# Nanobody recognition of an Aha1-like domain

The target was the Activator of Hsp90 ATPase homologue 1/2-like C-terminal domain-containing protein from Pseudomonadota: MNVMMKPAGSELILTRDLRAPRERVFAAWTHVEQASAWWVPRDFAPLSCEMDVRPGGAWRRRMRAPDGAVILKHGVYREVVAPERLVFTYITENAAGIVDPETLVSLSFVDLGGGRTRLTLWHSRFETESSRDDHRGGWAGCLERFASFIETD

The starting nanobody, numbered sequentially along its chain, was: QVQLQESGGGLVQAGGSLRLSCAASGRTPSIFAMGWFRKAPGKEREFVAAIILVEDSTYYADSVKGRFAFSRDNAKNTVYLQMNSLKPEDTAVYYCVAMRAPGEDSDSEDDYDYWGQGTQVTVSS

In silico complex, binder last:
Amino acid sequence: MNVMMKPAGSELILTRDLRAPRERVFAAWTHVEQASAWWVPRDFAPLSCEMDVRPGGAWRRRMRAPDGAVILKHGVYREVVAPERLVFTYITENAAGIVDPETLVSLSFVDLGGGRTRLTLWHSRFETESSRDDHRGGWAGCLERFASFIETD
Amino acid sequence: QVQLQESGGGLVQAGGSLRLSCAASGRTPSIFAMGWFRKAPGKEREFVAAIILVEDSTYYADSVKGRFAFSRDNAKNTVYLQMNSLKPEDTAVYYCVAMRAPGEDSDSEDDYDYWGQGTQVTVSS
């Protein structure tokens, strides 16, 4: 039974257990060359990635959807606590220039021992259930690519 | 590891107020949320309140809404629960709790990794 802390439709949670130490998992989210390698939804193409990974620093990602549309995602880092927590704001701008309301992402990196990490992604402040569900789908695809990226020898 | 130390419990007459404190020490930067559970004699442990530290969002059980309020002092790694308009039904041992990562259900005790020793609150009529 899921009892939400906030009104229904306002948040999503995704969790993955990874066969990699916390420091490596955290680096894959915070080093631009590594993030550029995995951080796109399924069937999207990365176009650019910029990241100033410090509190107050901006991030921007441009990507091409399967239909050719260019999507911009961007925000500001709020907390950077290596290797345990990363918090940033998250805004989507579609190809027509429509900007969605600002949302908030918090990542928790929990050491499971034995070179393994539990990554939990909490994404909140969605105004609609539809937007939350769209982002859940996009994140699921991103995290599949992430798992492949991080667990490759 | 995180250690949680409660204080501020005691005996108070109905209608009175108490302020509980919970100081966190150890690896505190990894804490996602803090909160309170309580255990009354003859009852199961129940959720009272929680605060999500990353956004200062607070949540309360229906039985305490409007009477209890969270605040915090980041410099001291301490959260407070102001308890006003206390009733005999609020008599319980109050446990400070913390979680490292969000769970699906913040009012489930299974999602909290760290527990304090408890502090007694007794409300007399």

The site combined the target's methionine-rich N-terminal segment with a β-sheet face bearing Val110, Thr120 and Trp122, bordered by Glu84 and Arg85. The nanobody's CDR1 lay along this charged border, CDR2 met the target's Met5 and Lys6, and all three CDRs touched Trp122.

All structures and binding effects were computed, and none was measured. Each variant was compared with the parent sequence, the best design up to that point.

## 1. Positions 100 and 105

Tryptophan in place of both Arg100 and Asp105, in CDR3, was predicted to be severely damaging. Arg100 had rested against the target's Val110, while Asp105 only grazed its Met1. The variant could not be placed reliably, and either the added bulk or the lost charges might have been responsible.

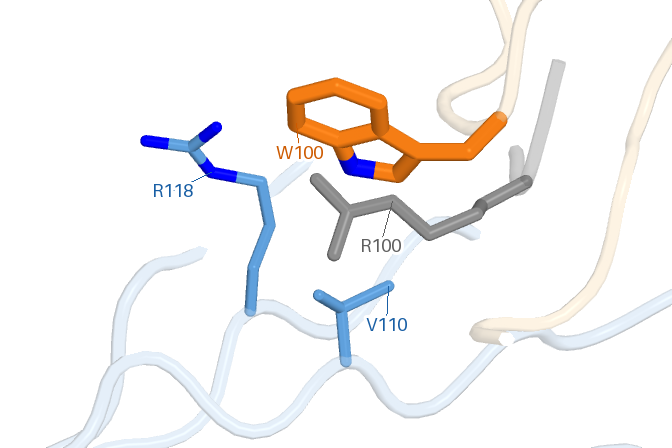
Tryptophan in place of Arg100 near target Val110 and Arg118, with the old side chain gray, the new one orange and target residues blue. Throughout, dashed lines are the polar contacts of just the one model drawn; the discussion ignores those that don't recur across predictions.

## 2. Positions 59 and 105

Phenylalanine in place of Tyr59, with serine in place of Asp105, was predicted to be tolerated, and the parent sequence was kept. The CDR2 ring retained the target's Met5 but lost Lys6, and serine, like aspartate, only brushed Met1. Neither the hydroxyl nor the carboxylate seemed essential in this pose.

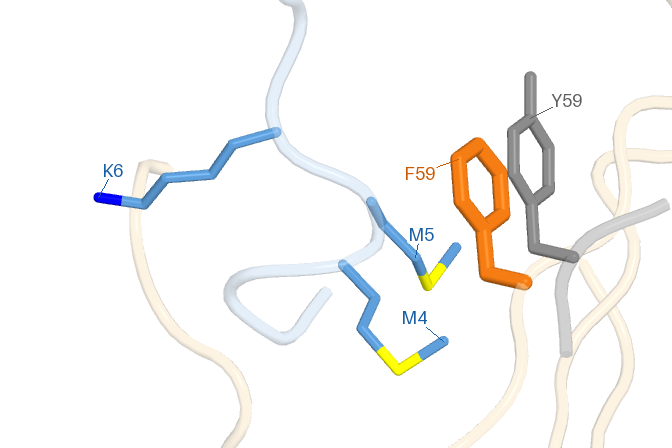
Phenylalanine in place of Tyr59, with target Met4, Met5 and Lys6.

## 3. Position 104

With tryptophan in place of Glu104, the nanobody was expected to be a much weaker binder. No dependable binding geometry emerged. The glutamate's faint contacts with the target's Met4 and Ile13 did not explain so large an effect.

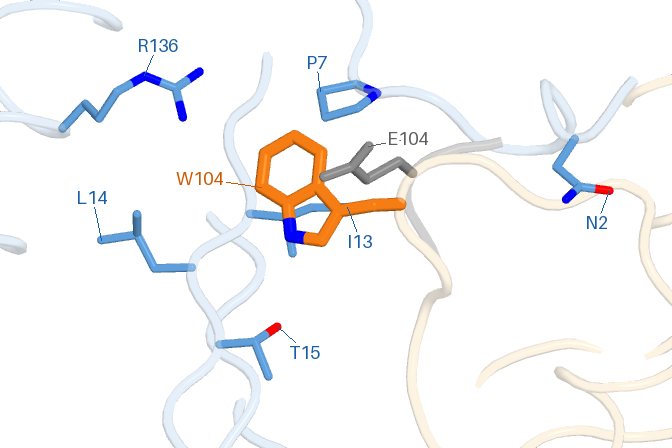
Tryptophan in place of Glu104, with target residues including Ile13, Thr15 and Arg136.

## 4. Positions 101 and 102

Aspartate in place of Ala101 and alanine in place of Pro102 were together predicted to be highly damaging. Ala101 had sat close to the target's Ser108, Val110 and Thr120, and Pro102 against Thr120 and Trp122. The complex became uncertain, perhaps because a charge faced uncharged surface or because the loop lost proline's rigidity.

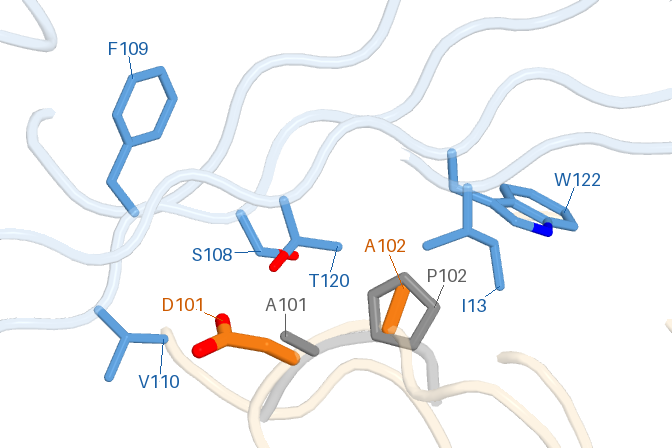
Aspartate in place of Ala101 and alanine in place of Pro102, overlaid on the parent pose near target Val110, Thr120 and Trp122.

## 5. Positions 104 and 106

Methionine in place of Glu104, with valine in place of Ser106, gave what was expected to be a far weaker binder. Ser106 had only skimmed the target's Val3 and Met5, and the variant had no convincing placement. Both hydrophobic replacements of Glu104 had now fared badly, suggesting that its polarity mattered, although valine could have contributed.

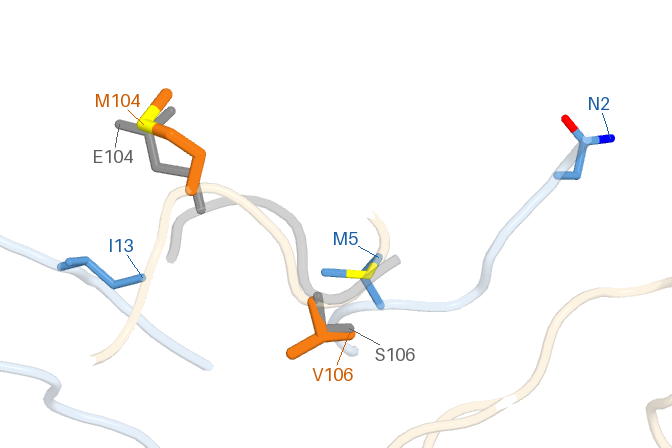
Methionine in place of Glu104 and valine in place of Ser106, with target Asn2, Met5 and Ile13.

## 6. Positions 101 and 105

Proline in place of Ala101, alongside serine in place of Asp105, was predicted to be very damaging. The binding mode was left unresolved. Because the same serine had been tolerated in variant 2, proline was the likelier cause, possibly by distorting the loop beside the target's Val110 and Thr120.

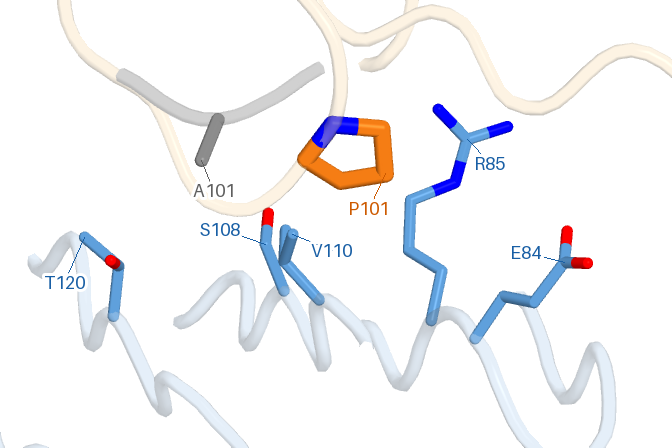
Proline in place of Ala101, overlaid on the parent pose near target Ser108, Val110 and Thr120.

## 7. Positions 100 and 106

Tyrosine in place of Arg100 and arginine in place of Ser106 were jointly predicted to be advantageous, and the variant became the parent sequence. The pose shifted. Tyr100 still lay against the target's Val110 and hydrogen-bonded to its Phe109 backbone. Arg106 reached further than serine, packing against the target's Met5 and forming a salt bridge with Glu11. Either change could have supplied the gain.

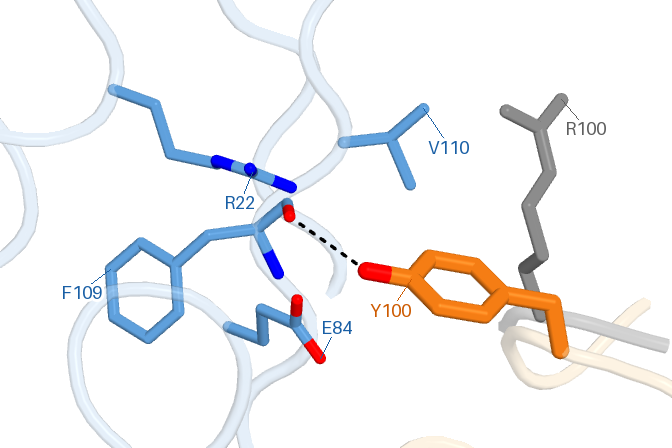
Tyrosine in place of Arg100, with target residues including Phe109 and Val110.

## 8. Positions 30 and 57

The variant with valine in place of Ser30 and aspartate in place of Ser57 was expected to be a weaker binder. In CDR1, valine touched the target's Glu84 and Arg85 but could not keep serine's hydrogen bond to Glu84. In CDR2, Asp57 turned a slight contact with the target's Lys6 into a salt bridge. The lost hydrogen bond may have outweighed it, but the changes were not separated.

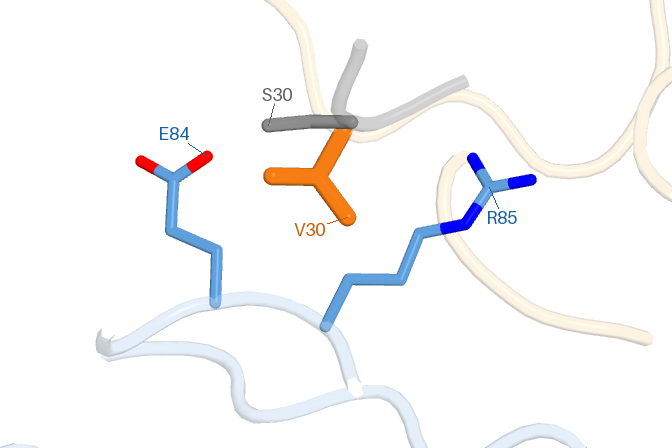
Valine in place of Ser30, with target Glu84 and Arg85.

## 9. Positions 29 and 32

Tryptophan in place of Pro29, with methionine in place of Phe32, was predicted to be strongly damaging. Pro29 had made a backbone hydrogen bond to the target's Arg85, and Phe32 had leaned on Trp122. No trustworthy complex remained, plausibly because CDR1 was crowded or had lost its aromatic contact.

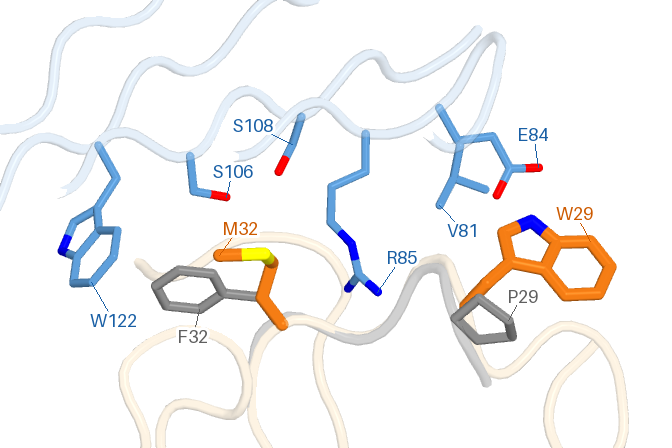
Tryptophan in place of Pro29 and methionine in place of Phe32, overlaid on the parent pose near target Glu84, Arg85 and Trp122.

## 10. Positions 107 and 112

Tyrosine in place of Asp107 and leucine in place of Tyr112 produced what was expected to be a stronger binder, and both were carried forward. The pose moved again. Whereas aspartate had touched the target's Val3, Tyr107 packed against Met5, Lys6 and Glu11 and hydrogen-bonded to Glu11 and Trp122. Its ring and hydroxyl suited this mixed surface and probably drove the gain, since neither residue at 112 made a steady contact.

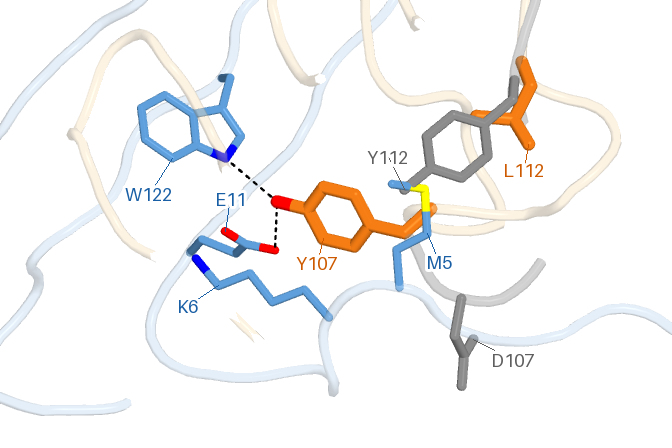
Tyrosine in place of Asp107 and leucine in place of Tyr112, with the old binder overlaid on the new pose near target Met5, Lys6, Glu11 and Trp122.

## 11. Position 107

Glutamate in place of Tyr107 was predicted to be severely damaging. The tyrosine's packing and hydrogen bonds vanished, leaving a glancing contact with the target's Val3. This single change confirmed the importance of Tyr107 in the model. An acid presumably offered too little nonpolar surface and was repelled by the target's Glu11.

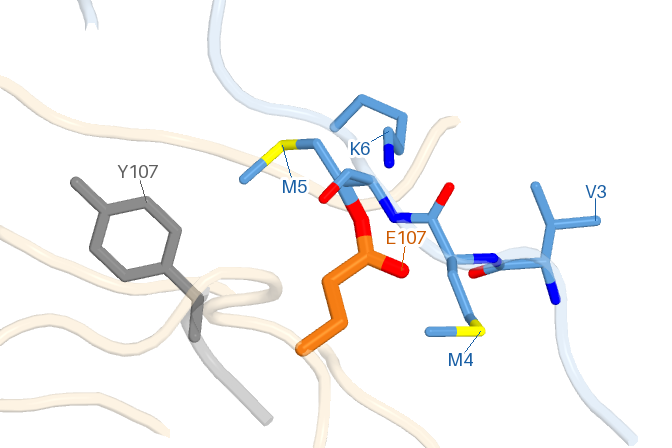
Glutamate in place of Tyr107, with the old binder overlaid on the new pose near target Val3, Met4, Met5 and Lys6.

## 12. Position 102

Leucine in place of Pro102 was expected to make a much weaker binder. Proline had nestled against the target's Ile13, and leucine, though also hydrophobic, yielded no credible arrangement. Together with variant 4, this suggested that proline's compact shape or backbone constraint mattered.

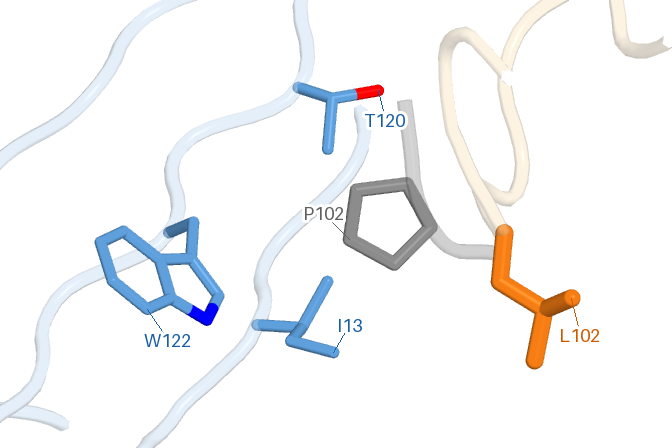
Leucine in place of Pro102, overlaid on the parent pose near target Ile13, Thr120 and Trp122.

## 13. Position 100

Arginine in place of Tyr100, a reversion, was predicted to be advantageous and entered the parent sequence. Tyrosine had made backbone hydrogen bonds to the target's Arg85 and Ser108. Arginine kept the latter and packed against Val110, while the binder's Pro29 regained its backbone bond to Arg85. The gain in variant 7 may therefore have come from Arg106, although the pose had since changed.

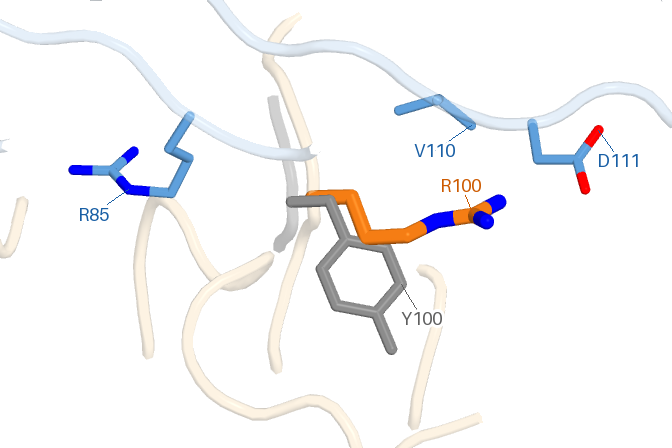
Arginine in place of Tyr100, with target Arg85, Val110 and Asp111.

## 14. Positions 29 and 55

With serine in place of Pro29 and aspartate in place of Glu55, the variant was expected to be a stronger binder and became the parent sequence. Ser29 gave up the target's Val81, kept the backbone bond to Arg85 and added a hydrogen bond to Glu84. The shorter Asp55 stayed against the target's Trp122 but lost the Lys6 salt bridge. Serine's hydroxyl offered a plausible, unisolated explanation.

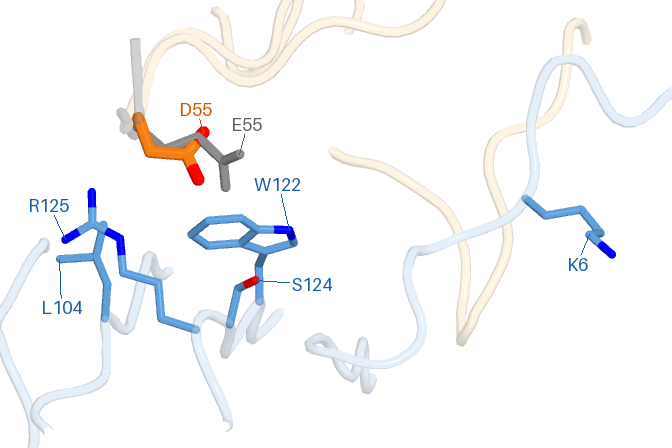
Aspartate in place of Glu55, with target residues including Lys6, Trp122 and Arg125.

## 15. Positions 100 and 110

Threonine in place of Arg100, with asparagine in place of Asp110, was predicted to be highly damaging. Threonine preserved the backbone bond to the target's Ser108 but no longer reached Val110, and Asn110 lost faint contacts with the target's Met1 and Asn2. The binder's Asp105 also lost its hydrogen bonds to Ile13, suggesting a wider CDR3 disturbance from either change.

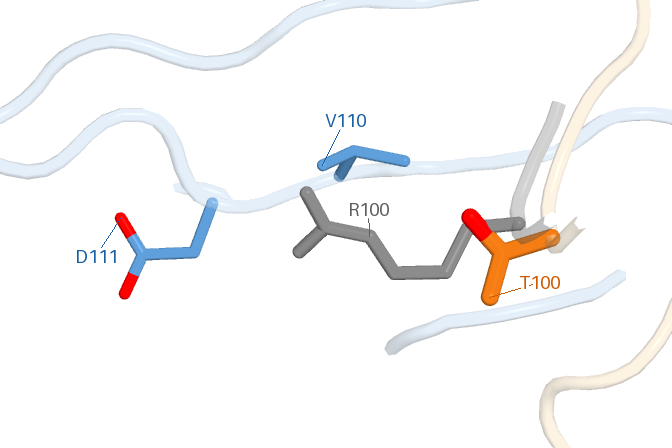
Threonine in place of Arg100, with target Val110 and Asp111.

## What the predictions favored

Variant 14 was the best design, expected to be a far stronger binder than the starting nanobody: QVQLQESGGGLVQAGGSLRLSCAASGRTSSIFAMGWFRKAPGKEREFVAAIILVDDSTYYADSVKGRFAFSRDNAKNTVYLQMNSLKPEDTAVYYCVAMRAPGEDRYSEDDLDYWGQGTQVTVSS

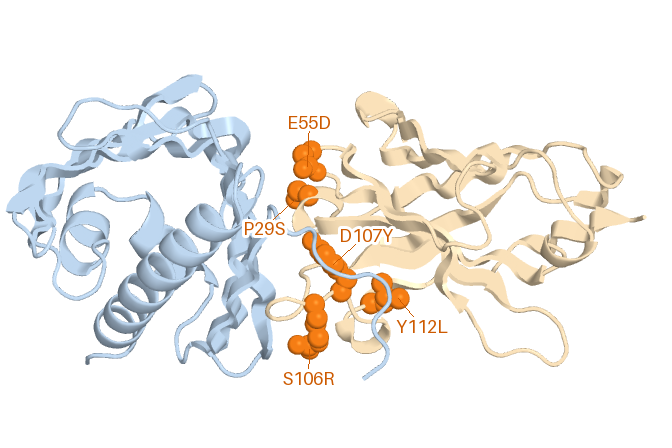
The final complex, with the target pale blue, the binder pale orange and side chains differing from the start as orange spheres.

Its confidently modelled interface carried five changes: Ser29, Asp55, Arg106, Tyr107 and Leu112. Single changes gave the clearest evidence, all in CDR3. The predictions favored a hydroxyl-bearing ring at 107 between the target's N-terminal segment, Glu11 and Trp122, proline at 102 against Ile13, and arginine at 100 along Val110. They also favored glutamate at 104, which finally engaged the target's Thr15 and Arg16.

Less directly, they supported alanine at 101, arginine at 106 and small hydrogen-bond donors at 29 and 30 near the target's Glu84. The binder's Phe32, Ile52 and Val54 covered Trp122, while its framework Phe37 and Phe47 met the N-terminal methionines.

The predictions argued against acids at 107, hydrophobic replacements at 104 and loss of Pro102, and more tentatively against tryptophan at 29 or 100. They gave no sign that a salt bridge to the target's Lys6 was worth pursuing for its own sake.